Interviewer: Which surface of the target does this binder cover?

Designer: A largely hydrophobic patch of strands and flanking loops on an ImmA/IrrE family metallo-endopeptidase from Bacillota. All structures and binding effects here are computed, not measured, and may be mistaken.

Interviewer: The target sequence is: MSQIRNKAELYQAAAELRRQLCLPECCTSGVVFDRIQSQPGIQIAFLPFQSPALRGMCSPGKPGQEDIILLSSRLTGRERGFYAAHEWLHLCWHRDASKSPFLCGEYRFPQQDSFLEWQANEGAAEILMPWRQVVGLVLECPPDPDSRESLIRLRLRLADRFGVSDQMAAVRLESLRYEIACALKGESPDTIELLSVREQQRRGIQAQSLEKKARLLFAREQEYHRRLRNIDI

The starting 74-residue minibinder is: MDKKDAKRKLKLVFKVLKRIFEDGGLPLTESAKEELKKLKKYLDNPDDEAFIQITFRKVVKLFKAIDESVKIEF

Here is the predicted structure of the unmutated complex.
């Protein structure tokens, strides 16, 4: 299997894995979880990890042995699909990168581990929330960039569409900010180049962050209300 | 959690720990070998949910002892 070098190659590999899982084009993270759990040679178990920061881990098997995914029992139904996909991607793409179970928190080589973690996170996000469907949702209901409520509604609509947490939807919109900006300018998804944040930086591209804009609008609202309260006292 | 489900989960945990020590290139200390023998004994004789919870707490402790530079926060 060719090494994944960039966002475009990652998303192509994720699309192949979506076909392997036989996912309906429109599905929720619950469906993704069920299909991963049904993969031959995969065992998933939920454990009451003591640390709340430990969300999951995987342990690749040798030939003839099962692969194991262990997930935190604290994960909600809207969170399980993402973390199952994250660990499953390590089993699909990163077997040679570790001699032991792949742990959240990584071993001694954080830069190599950081790229592999990016692949697992971004790939899981693409499997759960395909970028073309995210862009399509944004175009159906284009947000008002000056309305905090409009930006929050977009995030919540994304979370509901894919059955993911609000935080996962926020992260997804941030990771796709360039592609979303291109689509809102009228570019076809067929011509939009998939660029990671790092690739955007190397090209000098600054795409508007909907997440940052929403936080800025919230801060202005809080300052306005604080000033009104002080006047009325 | 019933005894059948608890035993299945413990077998998976034991396999993961064995792979960490044998396949991951980490040296097995004599202390770690002894802890694995104790965990296998629990696996062979599970009796209730409290026993399972005690065993899982030991699994977390072993993971922390394997790599002190790795925080379980991720």

How do they meet?

Designer: Through the binder's first and third helices. Mutations are always in the binder, and the residues they contact are the target's. Each mutant is compared with the parent, the best design so far.

Interviewer: Leu12 touches target Gln43 and Ile68, Arg19 hydrogen-bonds to Ser59, Pro60 and Glu66, Phe56 covers Leu47 and Pro48, and Asp67 pairs with Arg108. Does Leu12Phe/Arg19Met/Phe56Trp/Asp67Asn weaken the interaction?

Designer: Yes, it is predicted to, and no reliable pose emerges. Losing arginine's hydrogen bonds may contribute.

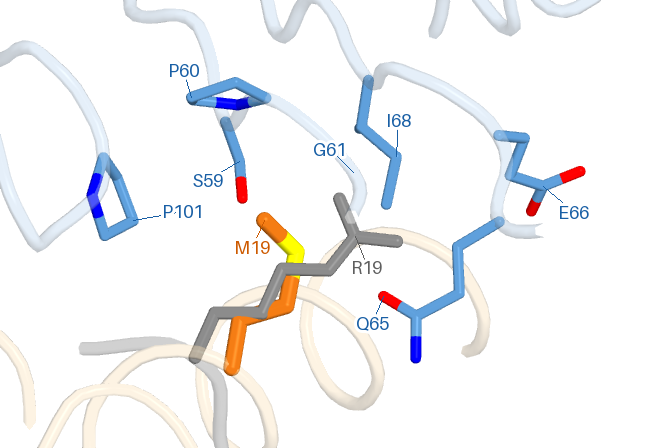
Arg19Met, overlaid on the parent's pose near target Ser59, Pro60 and Glu66, with the old side chain gray, the new orange and target residues blue. The close-ups each come from a single predicted structure, whose polar contacts are dashed; the text follows the consensus of the predictions, so the two can differ.

Interviewer: Val16 rests against target Ser59, Ile68 and Leu70, Glu73 grazes Ala53, and binder Arg57 and Ile72 lack lasting contacts. After Val16Ile/Arg57Tyr/Ile72Met/Glu73His, is binding more or less avid?

Designer: Less avid, the prediction suggests. The binder's placement is uncertain, so contacts cannot explain why.

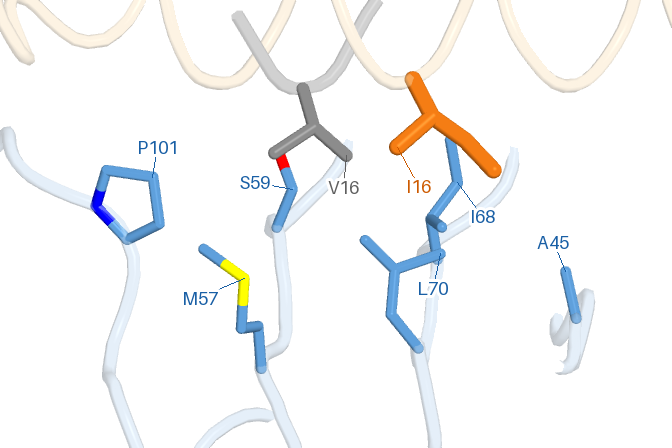
Val16Ile beside target Ser59, Ile68 and Leu70.

Interviewer: Does Val16Met alone, at that same spot, disrupt association?

Designer: Yes, modelled association suffers, with no dependable pose. The site may have little room beyond valine.

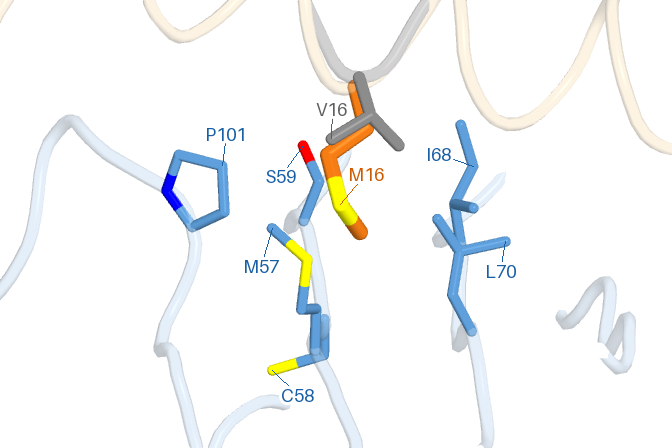
Val16Met beside target Met57, Ser59, Ile68 and Leu70.

Interviewer: Neither Lys64 nor Phe74 holds a target contact. After Lys64Asp/Phe74Tyr, does binding go down?

Designer: No, predicted binding rises, and this becomes the parent. The binder shifts, and Asp64 hydrogen-bonds to the backbone of target Gln50 and Ser51. Tyr74 stays free, so the likelier cause is aspartate, which can accept bonds from backbone amides as lysine cannot.

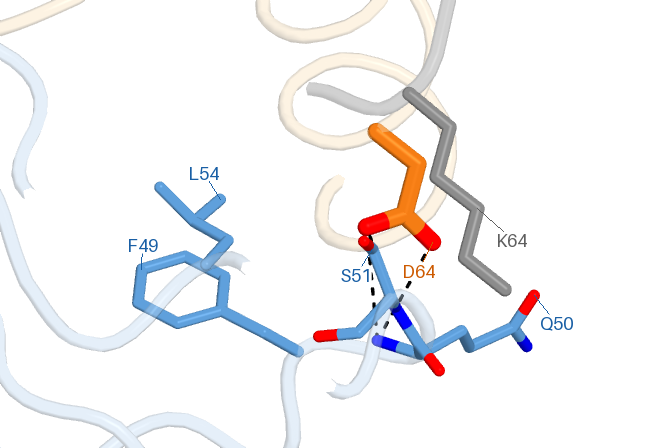
Lys64Asp near target Gln50 and Ser51, with the earlier binder overlaid on the mutant's pose.

Interviewer: Val13 leans on target Leu47. Is Val13Ile worse at binding than the parent?

Designer: Yes, it is computed to be worse. Ile13 still meets Leu47, but binder Lys9 loses its backbone hydrogen bond to target Phe46. Extra bulk may nudge the helix.

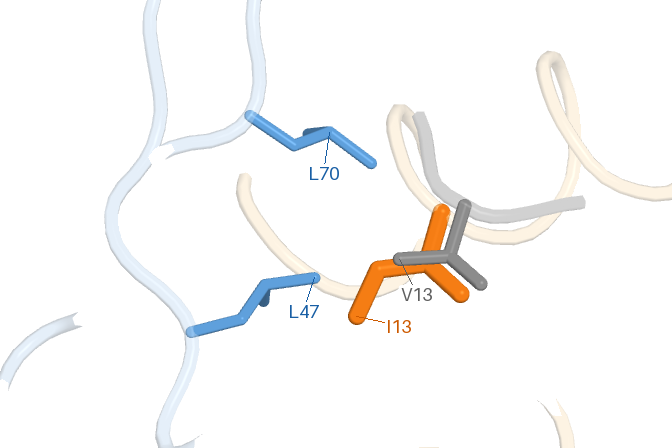
Val13Ile beside target Leu47 and Leu70.

Interviewer: Lys9 bonds to target Phe46 and, like Val13, touches Leu47. Lys15 pairs with Glu66, and Lys71 brushes Ser51 and Ala53. Does Lys9Ser/Val13Lys/Lys15Arg/Lys71Gly leave binding intact?

Designer: No, predicted binding is severely impaired, and the pose is unresolved. Placing a charge against hydrophobic Leu47 is one possible cause.

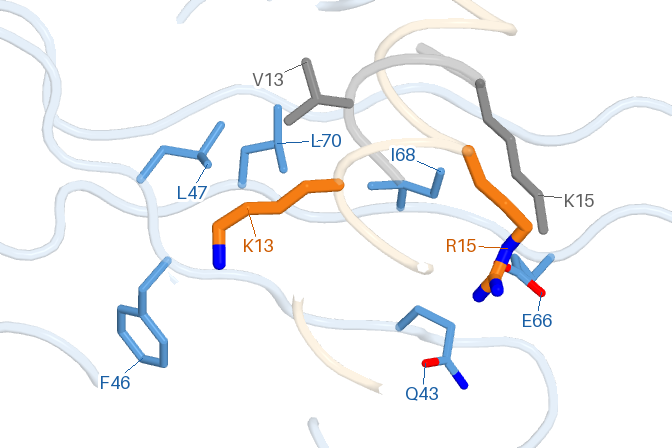
Lys15Arg and Val13Lys near target Leu47, Glu66 and Ile68.

Interviewer: Lys11 has no stable partner. Does Lys11Arg weaken the interaction?

Designer: No, the modelled interaction is essentially unaffected, and the parent stays. Arg11 forms a salt bridge with target Glu66, and binder Arg8 bonds to Gln43, but competition from water may offset both.

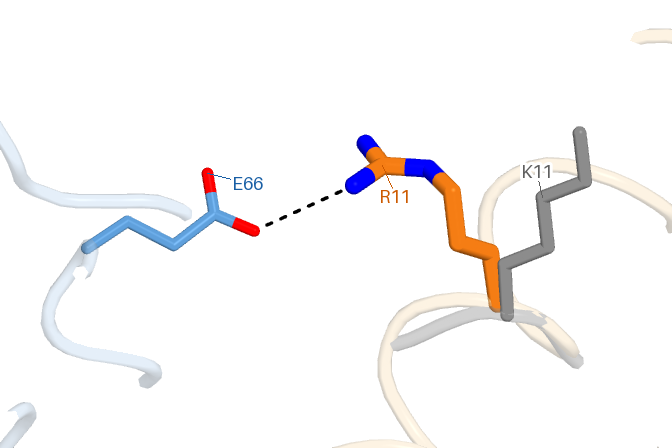
Lys11Arg beside target Glu66.

Interviewer: Asp5 is free, Lys9 contacts target Phe46 and Leu47, Asp23 skims Lys62, and Gly25 skims Ser100. After Asp5Glu/Lys9Val/Asp23Ser/Gly25Ile, is binding more or less avid?

Designer: More avid, by prediction, and all four carry forward. Val9 settles on target Ala45 and Ile25 on Lys99, while binder Glu5 and Ser23 are unengaged. Binder Arg8 also bonds to Gln43, and Val60 meets Gln50. Added nonpolar packing plausibly outweighs the lost Phe46 bond.

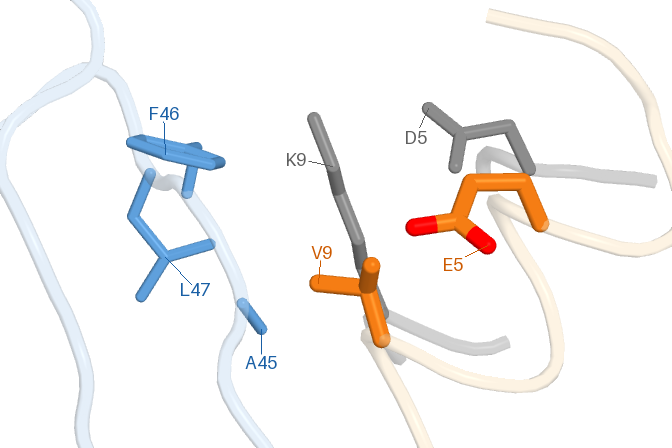
Lys9Val and Asp5Glu with target Ala45, Phe46 and Leu47.

Interviewer: Phe63 contacts target Leu47, Phe49, Met57 and Leu70, Asp67 now just reaches Ser51, and binder Lys71 and Glu73 are free. Does Phe63Leu/Asp67Ile/Lys71Glu/Glu73Leu disrupt association?

Designer: No, association is predicted to improve, making this the parent. Leu63 keeps only Met57, but Ile67 nestles among target Phe49, Leu54, Met57 and Leu103. Glu71 also touches Leu103, while Leu73 stays free. That greasy patch probably suits isoleucine better than aspartate, though no mutation is isolated.

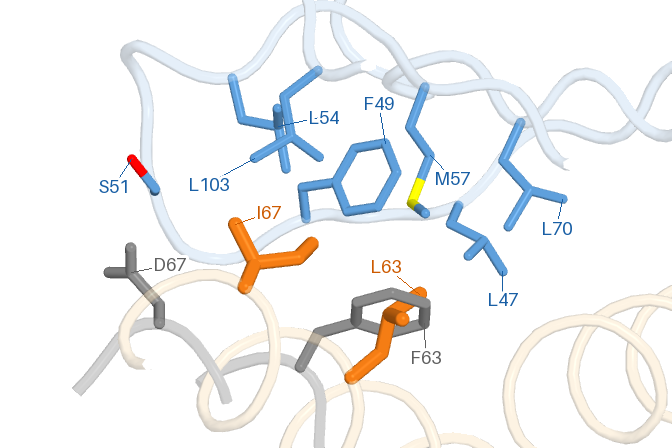
Phe63Leu and Asp67Ile near target Phe49, Leu54, Met57 and Leu103.

Interviewer: Phe56 lies over target Leu47 and Pro48. After Phe56Leu, does binding drop?

Designer: No, computed binding stays level, and the parent keeps phenylalanine. Leu56 scarcely reaches Leu47, but binder Val60 now contacts it, perhaps compensating.

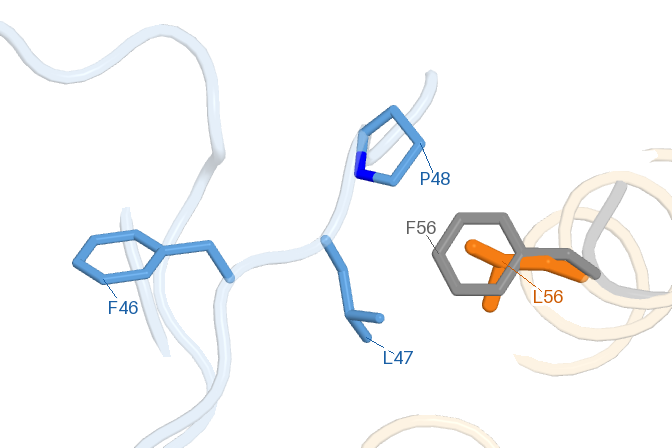
Phe56Leu beside target Leu47 and Pro48.

Interviewer: Val70 only grazes target Leu103. Is Val70Ile a worse binder than the parent?

Designer: No, it is predicted to be better, and is kept. Ile70 reaches target Pro101, and binder Val9 gains Leu47. The added carbon probably fills space beside the proline ring.

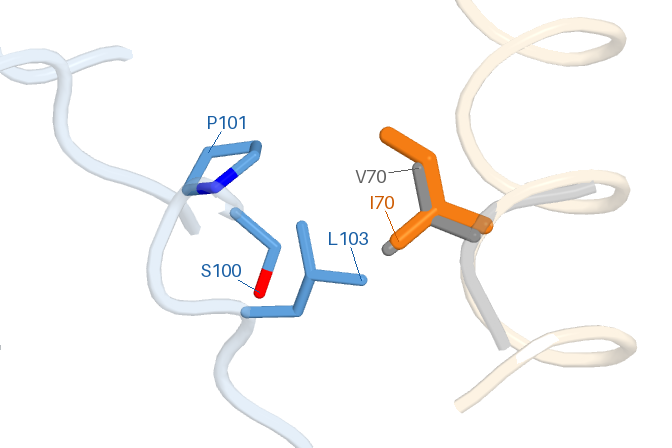
Val70Ile near target Pro101 and Leu103.

Interviewer: Met1 brushes target Phe46, Arg19 bonds to Ser59, Pro60 and Glu66, Val60 touches Pro48, and Glu71 touches Leu103. Does Met1Ile/Arg19Lys/Val60Ala/Glu71Arg leave binding intact?

Designer: No, it impairs modelled binding. Ile1 is free, Ala60 keeps Pro48, and Arg71 moves to target Tyr107. Lys19 touches Pro101 but bonds only to Pro60, and binder Lys15 loses its salt bridge. Lysine likely cannot reproduce the network of arginine's branched tip.

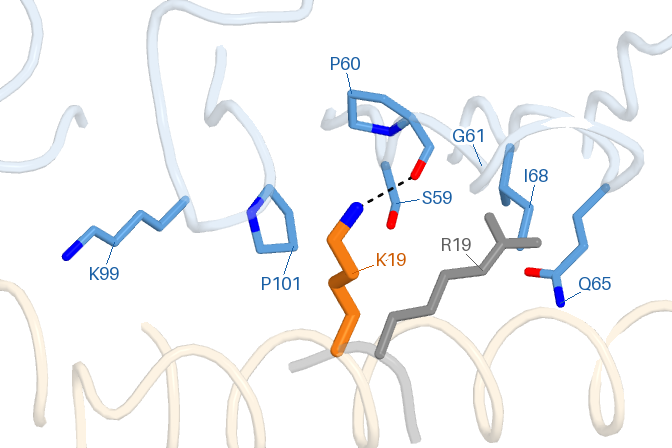
Arg19Lys near target Ser59, Pro60 and Pro101.

Interviewer: Val9 touches target Ala45 and shares Leu47 with Val13, Lys15 contacts Glu66 and Ile68, and Phe56 meets Pro48. Does Val9Lys/Val13Met/Lys15Leu/Phe56Tyr weaken the interaction?

Designer: Yes, it is expected to. Lys9 regains the Phe46 bond, and Met13 and Tyr56 touch Leu47, but Leu15 cannot pair with Glu66. That may matter, as may binder Ile67 and Ile70 leaving target Phe49 and Pro101.

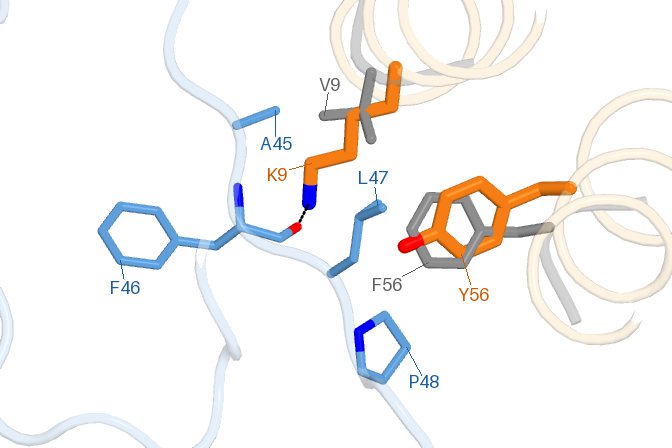
Val9Lys and Phe56Tyr near target Phe46, Leu47 and Pro48.

Interviewer: Leu12 rests on target Gln43 and Ile68, and Val13 on Leu47. Arg19 holds its backbone network, and Ser23 skims Lys99. After Leu12Val/Val13Ile/Arg19Met/Ser23Glu, is binding more or less avid?

Designer: Far less avid in the prediction, with no trustworthy pose. Val13Ile is unfavorable alone in an earlier parent, and removing arginine's bonds probably compounds that.

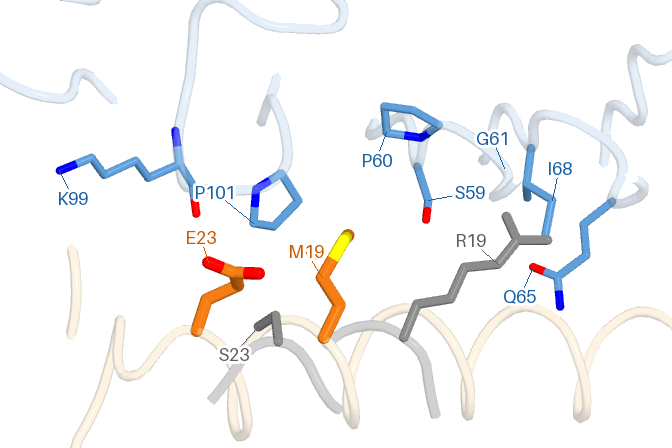
Arg19Met and Ser23Glu near target Ser59, Pro60 and Lys99.

Interviewer: Leu12 has those same partners, and Leu63 touches target Met57. Does Leu12Tyr/Leu63Trp disrupt association?

Designer: Yes, predicted association falls sharply. Tyr12 bonds to Gln43, and Trp63 spans target Leu47, Phe49, Met57 and Leu70, but binder Ile67 loses Phe49 and Met57, and Ile25 loses Lys99. The large rings may displace better-fitting neighbors.

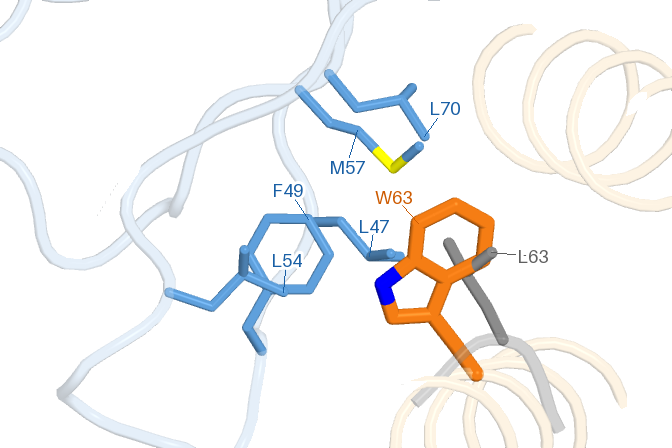
Leu63Trp among target Leu47, Phe49, Met57 and Leu70.

Interviewer: Val16 sits against target Ser59, Ile68 and Leu70, while Asp64 touches Phe49 and bonds to Gln50. After Val16Phe/Asp64Leu, does binding go down?

Designer: Yes, computed binding declines. Phe16 additionally reaches target Met57 and Cys58, and Leu64 keeps its packing without the hydrogen bond. Binder Val9, Lys15 and Ile67 lose packing, so crowding, the missing bond or both could be responsible.

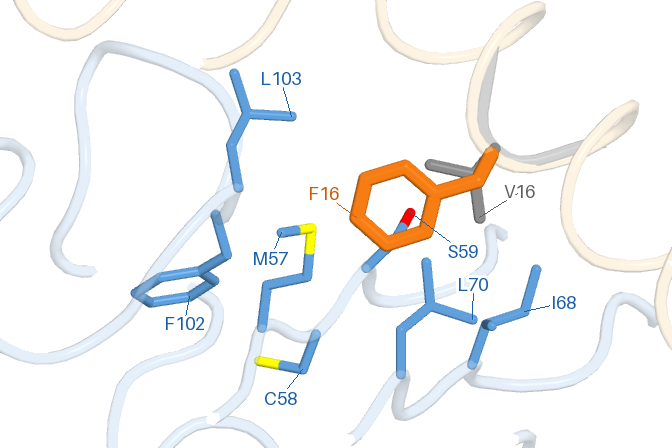
Val16Phe among target Met57, Cys58, Ser59, Ile68 and Leu70.

Interviewer: Which design comes out best overall?

Designer: The one carrying Asp5Glu/Lys9Val/Asp23Ser/Gly25Ile/Phe63Leu/Lys64Asp/Asp67Ile/Val70Ile/Lys71Glu/Glu73Leu/Phe74Tyr, predicted to bind far better than the start, with a confidently modelled interface. Its sequence is: MDKKEAKRVLKLVFKVLKRIFESGILPLTESAKEELKKLKKYLDNPDDEAFIQITFRKVVKLLDAIIESIEILY

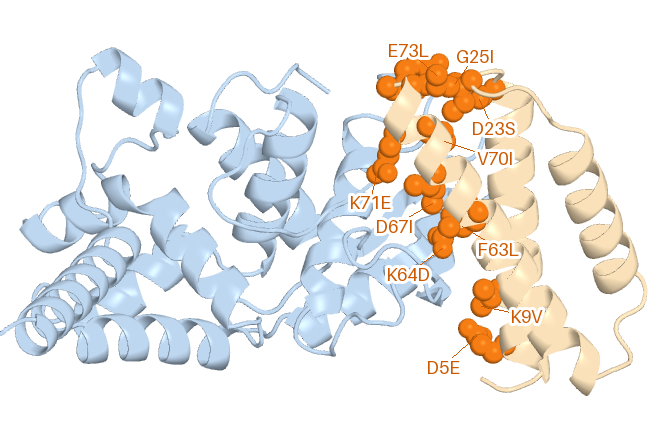
The final complex, with the target pale blue, the binder pale orange and mutated side chains as orange spheres.

Interviewer: What does this target want from a binder?

Designer: On the first helix, the predictions favor compact hydrophobic residues, Val9, Leu12, Val13 and Val16, over the target's strands. Beside them, Arg19 bonds to the target backbone and Lys15 pairs with target Glu66, while Ile25 in the following loop covers target Lys99.

On the third helix, they favor a modest Leu63, a hydrogen-bond acceptor at 64 facing target Gln50, and isoleucines at 67 and 70 for the hydrophobic patch and target Pro101. Of the gains, only Val70Ile is isolated. Position 56 tolerates leucine.

They disfavor enlarging binder Val13 or Val16 and, judging from combined mutations, replacing Arg19 or putting large rings at both 12 and 63. Fit appears to matter more than extra contacts.